Target, a Sphingomonas response regulator: MTVPIRILVVDDSMTIRAMLETVFAREPGVKVVGVASSAEEAERMIDQFRPSVVTVDIAMPGMDGLALLDRLVAEGQTHVVMLSSHTESAIESLGRGAVGFFDKRRILSDAKGLVQLIRRAARGSIARNPILS

Starting binder, a 122-residue nanobody: QVQLQESGGGLVQAGGSLRLSCAASGRIGDDYDMGWFRQAPGKEREFVAAVDPSDGSTYNADSVKGRFTISRDNAKNTVSLQMNSLKPEDTAVYYCAANDFDPRSGRSKDYWGQGTQVTVSS

The two are predicted to dock like this:
Amino acid sequence: MTVPIRILVVDDSMTIRAMLETVFAREPGVKVVGVASSAEEAERMIDQFRPSVVTVDIAMPGMDGLALLDRLVAEGQTHVVMLSSHTESAIESLGRGAVGFFDKRRILSDAKGLVQLIRRAARGSIARNPILS
Amino acid sequence: QVQLQESGGGLVQAGGSLRLSCAASGRIGDDYDMGWFRQAPGKEREFVAAVDPSDGSTYNADSVKGRFTISRDNAKNTVSLQMNSLKPEDTAVYYCAANDFDPRSGRSKDYWGQGTQVTVSS
Repeated sequence: MTVPIRILVVDDSMTIRAMLETVFAREPGVKVVGVASSAEEAERMIDQFRPSVVTVDIAMPGMDGLALLDRLVAEGQTHVVMLSSHTESAIESLGRGAVGFFDKRRILSDAKGLVQLIRRAARGSIARNPILS
Repeated sequence: QVQLQESGGGLVQAGGSLRLSCAASGRIGDDYDMGWFRQAPGKEREFVAAVDPSDGSTYNADSVKGRFTISRDNAKNTVSLQMNSLKPEDTAVYYCAANDFDPRSGRSKDYWGQGTQVTVSS
């Protein structure tokens, strides 16, 4: 792959953003192009950087991450992977149009799974193929 | 709340070694990440190393790979950073950090220590 997958990270935690950046920096073909700590900042950075994938924390202070998901899905400019410590939110996130969901407590322990999820999300083809189920 | 206390900083000559420790107290669950960040004068705080509490998996920034080793002692609720082959560019305030789940808000929070100075002279 000659063009990297461009990732915007949206999370208000400096430690979570740093861990995501560190995991992705090891991986060829992916690049974090920005980090945002609010929905407003994320929307500006999406316009500026045109990321292929945005990771969104569901539970950010002062903002509903699911509301941001709804707006990004409606705009159709990027693919959204939701991050949360609340794994029960996965069905709702995917039902609202997220192309992936990841437990942010496992960023380091399942870094390979996270990277694989990002690569699938960038293709826009985390398709629910009936043959595979 | 969660309190983090660093120790072990100091002055050391280039090529030398230091071991930093961070003791955590207060409410800390077993399923949180702990790590080290550093901030040199005039620079942004940058990631150094982290360890996953569940299986001890570690991550290091490229600038310290092969020289720094993070380890965690769950029994003592401490995280240590063994720093070998120190260089003047490692001079910074080193901060212990933890991200821990807050059940009241349903989200994780960052916790930081006060920092410990490491100075590497040439």

The site comprised a helical face of the target (Met14 to Arg26, with Leu108, Ser109 and Ala111) and neighbouring loops bearing Ser13, Ala59, Ser85, His86 and Lys104 to Arg106. The binder's framework and CDR2 lay against the helices, while CDR3 reached from target Ser13 and Thr15 across the loops. Both chains are numbered sequentially, without an antibody numbering scheme.

All structures and effects below were computed, and none was confirmed by experiment. Each variant was built on and compared with the best design so far, called the template.

## Variant 1: D110N

By the model's reckoning, the D110N variant was a far weaker binder than the template. In CDR3, Asp110 had hydrogen-bonded to target Ser13 and Thr15 and to the backbone of Met14 and Thr15, where a helix begins. With asparagine, the binder could not be placed reliably. Exposed backbone NH groups at the start of a helix suit a carboxylate, so the neutral amide was probably a poor substitute.

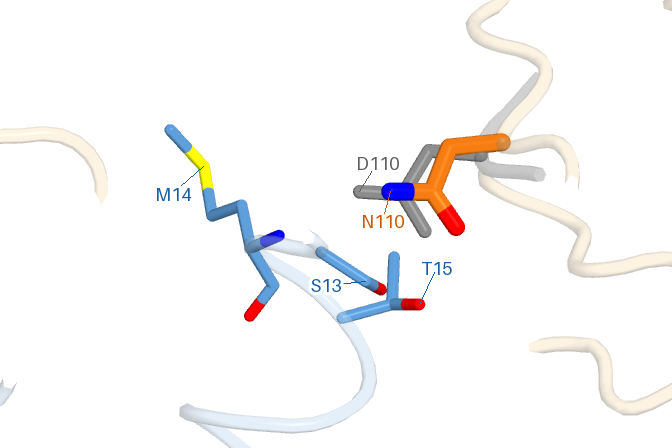
D110N laid onto the template's pose, with the old side chain in gray, the new one in orange, and target Ser13, Met14 and Thr15 in blue. These views use one predicted model apiece and draw its polar contacts as dashes; only those that persist from model to model count as bonds in the text.

## Variant 2: D31N+N99A

D31N+N99A was predicted to disfavor binding. Binder Asn99 had hydrogen-bonded to target Ser13 and Thr15 and rested against Ile16, whereas alanine only grazed Thr15. Position 31 in CDR1 had no consistent contact in either form. Shortening Asn99 was therefore the likelier cause, although it was not tested alone.

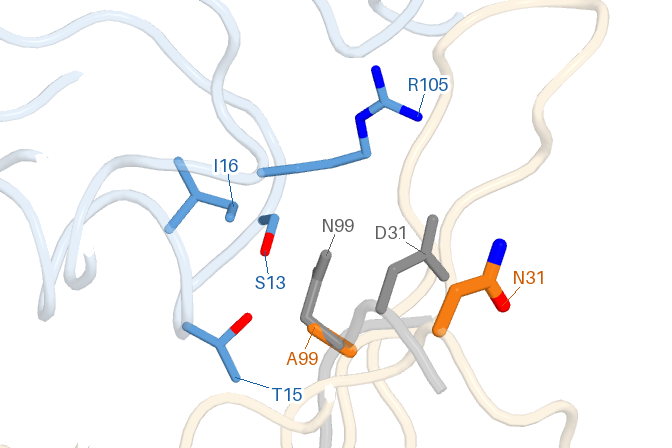
D31N+N99A, with target Ser13, Thr15, Ile16 and Arg105.

## Variant 3: A97V

A97V yielded a tighter predicted binder and became the template. At the base of CDR3, valine brushed target Thr15 just as alanine had. Elsewhere, binder Ala50 gained contact with target Met19, and binder Asp55 with target Ser109. Around target Thr15, binder Asn99 traded a hydrogen bond for packing, while Asp110 and Trp112 lost their packing. Valine may have adjusted how the binder sat, since its own contact did not explain the gain.

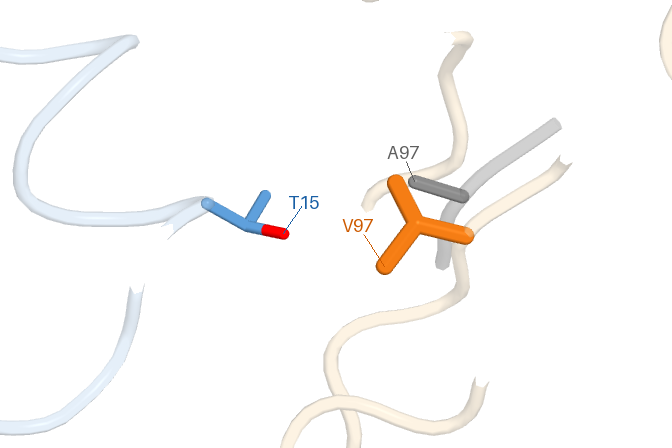
A97V, with target Thr15.

## Variant 4: P103L

For P103L, modelled binding showed a loss relative to the template. Both side chains at this CDR3 position only skimmed target His86, so the contacts offered no explanation. Proline restricts the backbone and may have helped hold the loop in shape.

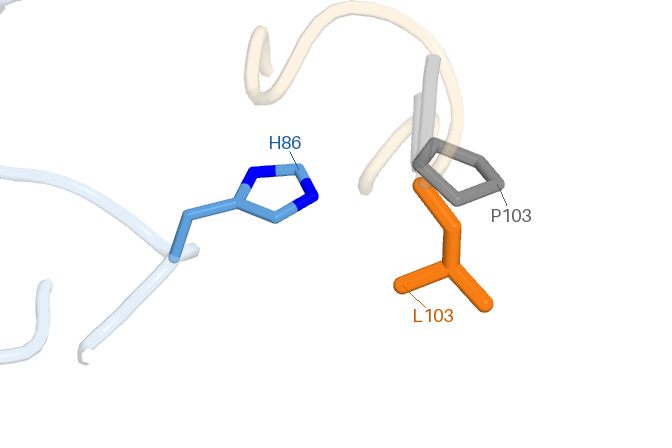
P103L, with target His86.

## Variant 5: D31E+G106N

D31E+G106N was evaluated, and the predicted verdict was a loss. Binder Glu31 formed a salt bridge with target Arg105. Binder Asn106 hydrogen-bonded to target Ser84 and leaned on His86, where glycine had made only glancing contacts. However, the adjacent binder Arg107 lost its packing against target Ala59 and Pro61, suggesting that disturbing CDR3 cost more than the new polar contacts supplied.

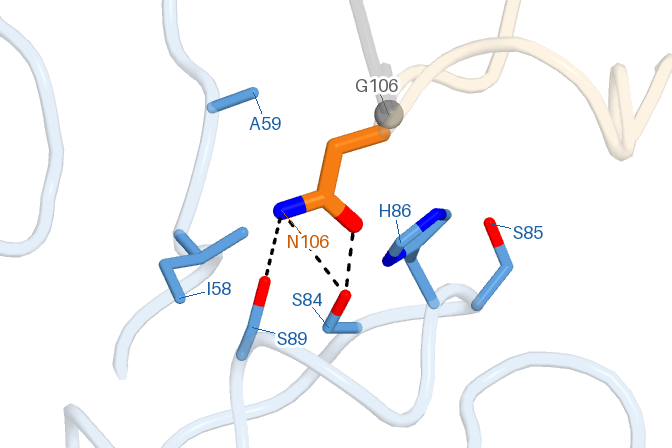
G106N, with target Ala59, Ser84, Ser85 and His86.

## Variant 6: S108T+D110E

The binder bearing S108T+D110E underperformed the template in the prediction. Its Thr108 kept the hydrogen bond to target Lys104 and added contact with Ile16, while its Glu110 retained the aspartate's hydrogen bonds. Binder Asn99 switched its hydrogen bond from target Ser13 to Thr15, and binder Ala50 and Asp55 lost their packing against target Met19 and Ser109. The longer glutamate may have shifted the binder, though threonine could also have contributed.

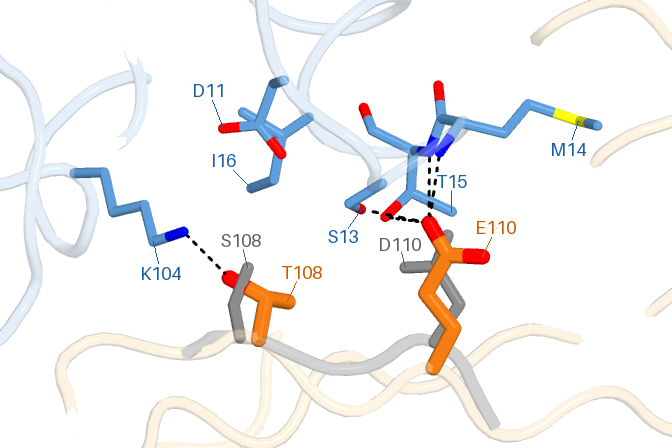
S108T+D110E, with target Ser13, Met14, Thr15, Ile16 and Lys104.

## Variant 7: V97N+R107M+S108Q

The model rated V97N+R107M+S108Q a much weaker binder than the template. No dependable complex emerged, so the new contacts were unknown. Binder Val97 had lain near target Thr15, binder Arg107 against target Ala59 and Pro61, and binder Ser108 had hydrogen-bonded to target Lys104. The loss could not be assigned among these CDR3 changes.

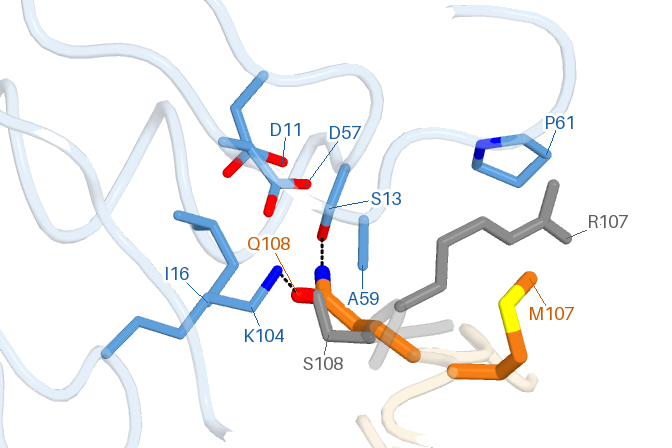
R107M+S108Q, with target Asp57, Ala59, Pro61 and Lys104.

## Variant 8: A50Y+Y59E+D110L

A50Y+Y59E+D110L strongly disfavored predicted binding and left the binder's placement uncertain. Each mutation carried a plausible cost. Tyrosine added bulk where binder Ala50 met target Met19. Glutamate removed the binder's Tyr59 ring from target Thr22, Val23, Arg26, Leu108 and Ala111. A leucine side chain could not reproduce the hydrogen bonds of binder Asp110.

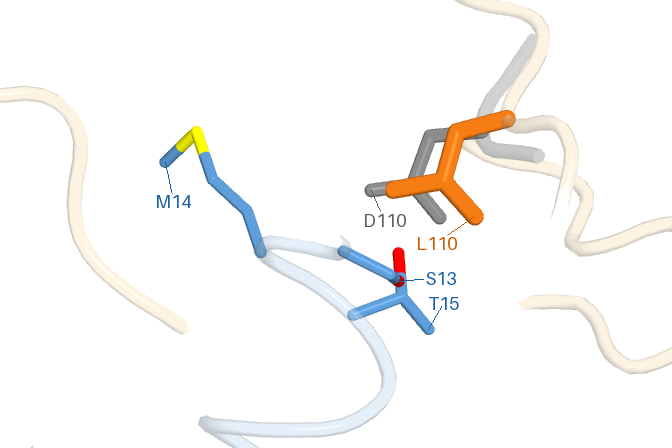
D110L laid onto the template's pose, with target Ser13, Met14 and Thr15.

## Variant 9: D52I+S108A

Applied to the template, D52I+S108A yielded a far looser predicted binder, with no trustworthy bound arrangement. In CDR2, Asp52 had rested on target Leu108 and hydrogen-bonded to Ser109, while binder Ser108 had bonded to target Lys104. Both replacements were nonpolar, so losing either hydrogen bond, or both, may have been responsible.

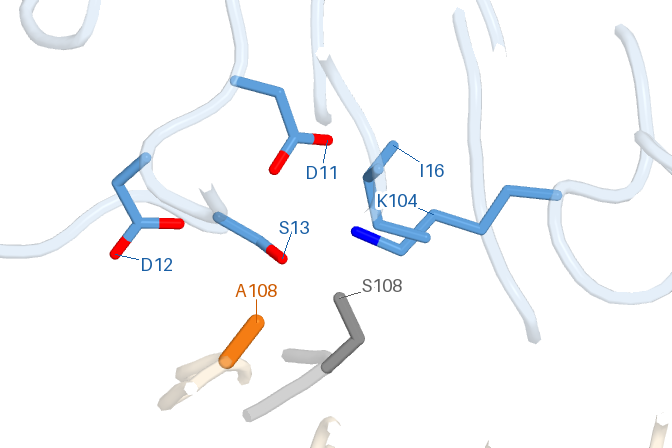
S108A, with target Asp11, Ser13, Ile16 and Lys104.

## Variant 10: Y59E+V97L+D110Q

Computed binding for Y59E+V97L+D110Q showed a large loss relative to the template, and the complex could not be modelled with confidence. The binder again lacked the broad Tyr59 contact and the charge at position 110, either of which might have sufficed. Any effect of the larger Leu97 near target Thr15 could not be separated from theirs.

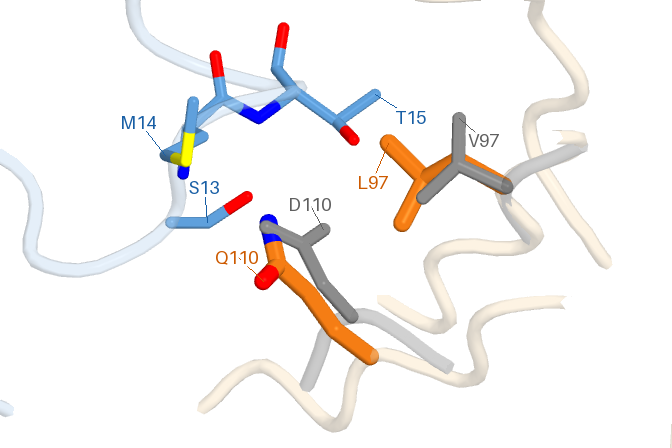
V97L+D110Q laid onto the template's pose, with target Ser13, Met14 and Thr15.

## Variant 11: V51L+Y59F+V97Y

For V51L+Y59F+V97Y, the computed verdict was a large loss. Binder Phe59 kept contact with target Val23, Arg26 and Leu108 but not Thr22 or Ala111, and binder position 51 still only grazed target Leu108. Binder Tyr97 reached target Thr15 and Met19, while binder Ala50 lost Met19 and binder Asp55 lost target Ser109. Crowding by the new ring and removal of the Tyr59 hydroxyl were both possible causes.

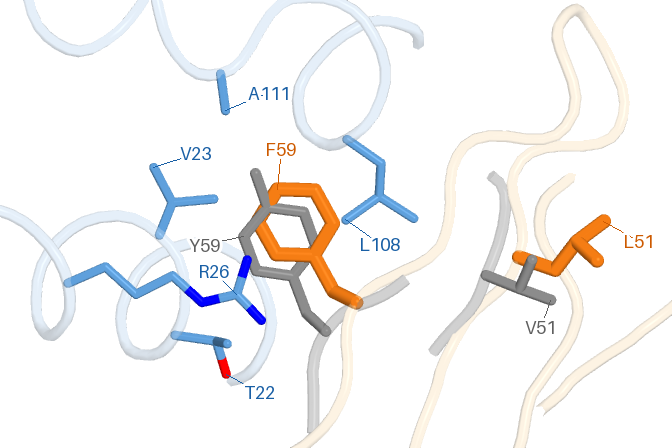
V51L+Y59F, with target Thr22, Val23, Arg26, Leu108 and Ala111.

## Variant 12: K109R

The binder bearing K109R was predicted to perform much like the template, which was retained. Neither side chain at this CDR3 position engaged the target consistently, and the exchange preserved the positive charge.

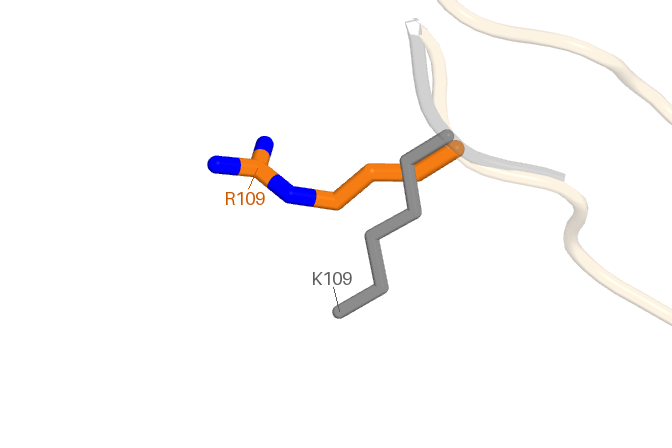
K109R, with no target residue near enough to be drawn.

## Variant 13: S54L+G106I+R107Y

As modelled, S54L+G106I+R107Y was a far weaker binder than the template and had no reliable placement. Binder Ser54 had lightly touched target Ser109, and binder Gly106 had skirted target Ala59, Ser85 and His86. Bulky hydrophobic residues may have fitted poorly at these largely polar edges, or tyrosine may have failed to replace binder Arg107 against target Ala59 and Pro61.

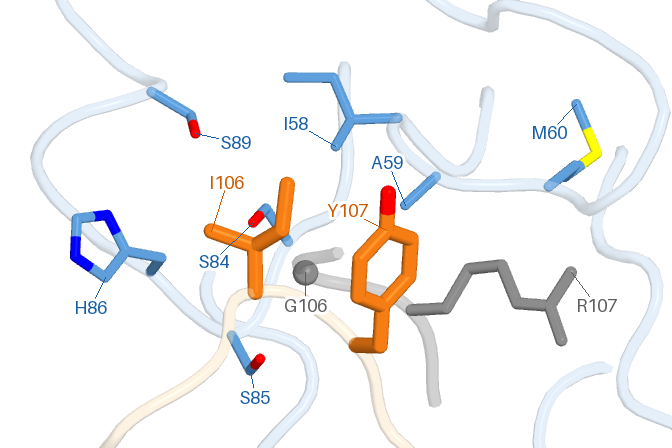
G106I+R107Y, with target Ala59, Ser84, Ser85 and His86.

## Variant 14: D33R+F101Y

D33R+F101Y, in CDR1 and CDR3, disfavored binding in the model. Binder Arg33 still met target Met19, and binder Tyr101 stayed against target Ser85 and His86, adding a hydrogen bond to the Ser85 backbone. These contacts did not account for the loss. One possibility was that reversing the charge at position 33 was unfavorable near target Arg105.

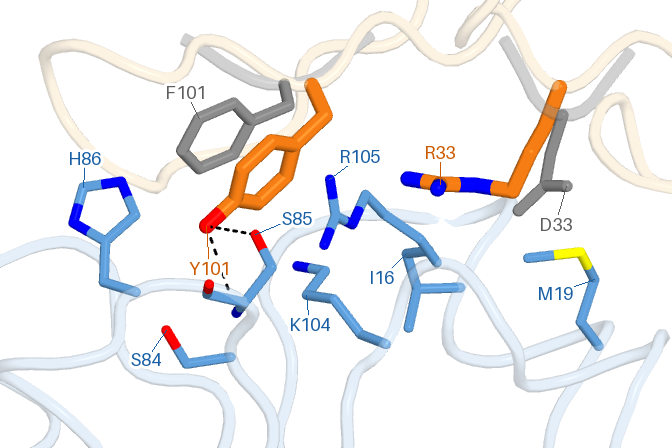
D33R+F101Y, with target Met19, Ser85, His86 and Arg105.

## Variant 15: P53V+S108D

P53V+S108D yielded a binder predicted to be tighter, and both mutations were carried forward. Binder Asp108 replaced the serine's hydrogen bond to target Lys104 with a salt bridge, although it also approached the like charges of target Asp11 and Asp57. Position 53 in CDR2 had no lasting contact before or after. The salt bridge probably outweighed the repulsion, but an effect of removing the proline could not be excluded.

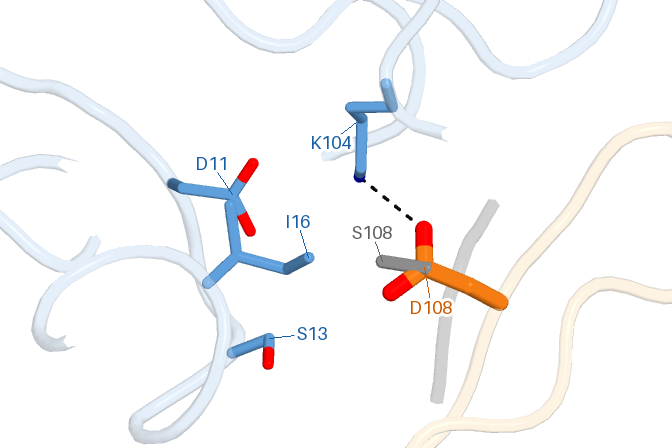
S108D, with target Asp11, Ser13, Ile16 and Lys104.

## Variant 16: D52N+D100E+K109R

For D52N+D100E+K109R, predicted binding showed a gain, and all three mutations entered the template. Binder Asn52 exchanged packing against target Leu108 for a hydrogen bond to the Arg105 backbone. Binder Glu100 just reached target Arg105, and binder Arg109 remained unengaged.

Elsewhere, binder Asp55 and Ser57 gained contacts with target Ser109, while binder Asp108 hydrogen-bonded to target Ser85 and no longer lay close to Asp11. Since K109R alone had been neutral on an earlier template, the other two mutations were the likelier contributors.

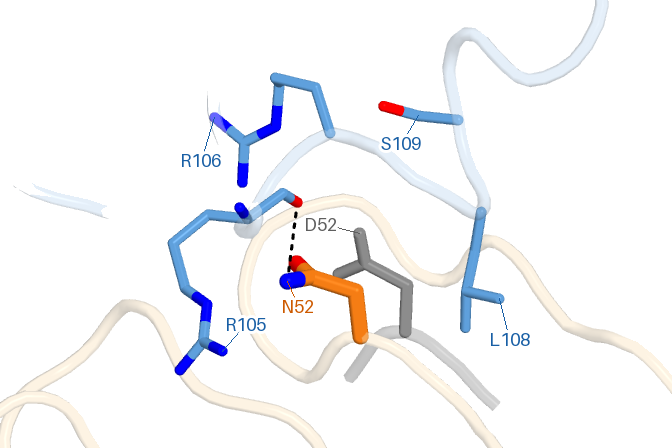
D52N, with target Arg105, Arg106, Leu108 and Ser109.

## Variant 17: D110S

D110S was assessed, and the model's verdict was a large loss. Serine kept a hydrogen bond to target Thr15 but lost those to Ser13 and to the backbone of Met14 and Thr15. Among wider shifts, binder Phe37 left target Met14, and the salt bridge to target Arg105 passed from binder Asp33 to Asp31. As with D110N, a neutral polar group appeared unable to stand in for the carboxylate.

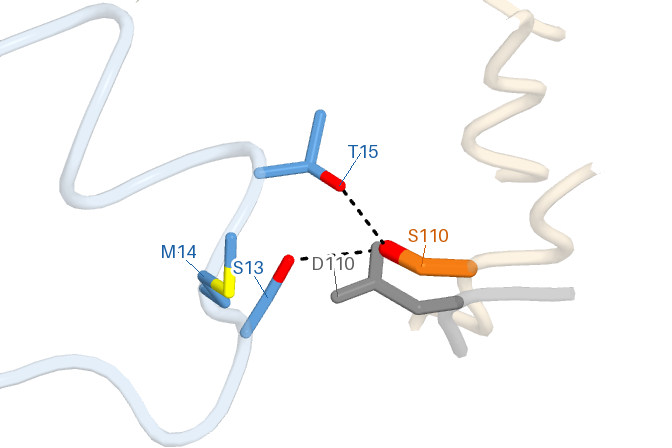
D110S, with target Ser13, Met14 and Thr15.

## Variant 18: Y32F+S57N

The binder bearing Y32F+S57N was predicted to underperform the template. Its Asn57 lay against target Leu108 and Ser109 as serine had, but its Phe32 lost the tyrosine's faint contact with target Arg105. That arginine also lost its salt bridge to binder Asp33 and its hydrogen bonds to binder Asn99. The tyrosine hydroxyl may have helped position it, although neither mutation was tested alone.

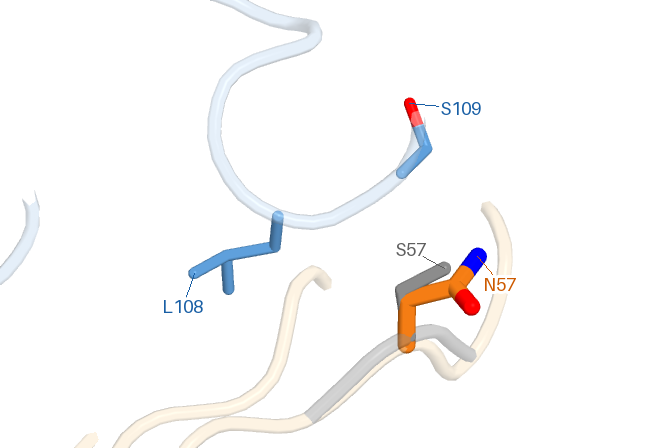
S57N, with target Leu108 and Ser109.

## The final design

The best design was variant 16, which carried D52N+P53V+A97V+D100E+S108D+K109R. Its interface was modelled with confidence, and it was predicted to bind far better than the starting nanobody.

Final sequence: QVQLQESGGGLVQAGGSLRLSCAASGRIGDDYDMGWFRQAPGKEREFVAAVNVSDGSTYNADSVKGRFTISRDNAKNTVSLQMNSLKPEDTAVYYCVANEFDPRSGRDRDYWGQGTQVTVSS

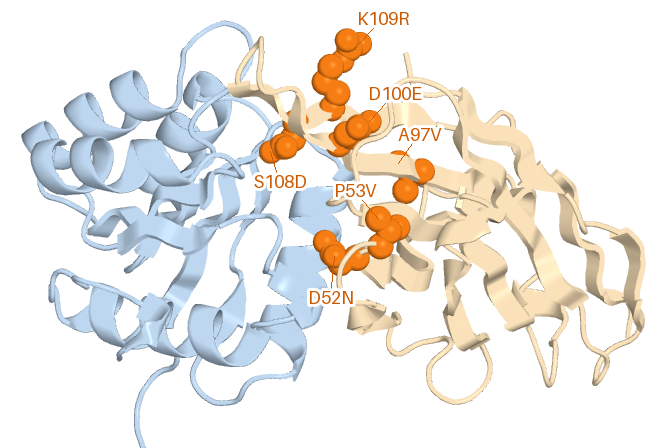
The final complex, with the target in pale blue, the binder in pale orange, and side chains that differ from the start as orange spheres.

## What the target wants from a binder

The predictions most clearly favored aspartate at binder position 110, capping the target helix that begins after Ser13. They also favored Asn99 bonding nearby and Tyr59 spanning target Thr22, Val23, Arg26 and Leu108, although both were changed only alongside other residues. Framework Phe37, Phe47 and Trp112, never varied, covered the helix from target Met14 to Thr22. At binder position 97, valine was preferred to alanine.

Opposite target Lys104, Arg105 and Arg106, the best design placed acidic side chains at binder positions 31, 33, 55 and 108, with a neutral Asn52 bonding to the target backbone.

The predictions argued against replacing binder Asp110 or Pro103. On the less direct evidence of combined mutations, they also argued against a positive charge at binder position 33, nonpolar residues at 52 and 108, and bulky side chains at 50, 97 or 106. Several variants added a hydrogen bond or salt bridge and still fared worse, so the predictions favored adding polar contacts while preserving the helix cap and the surrounding packing.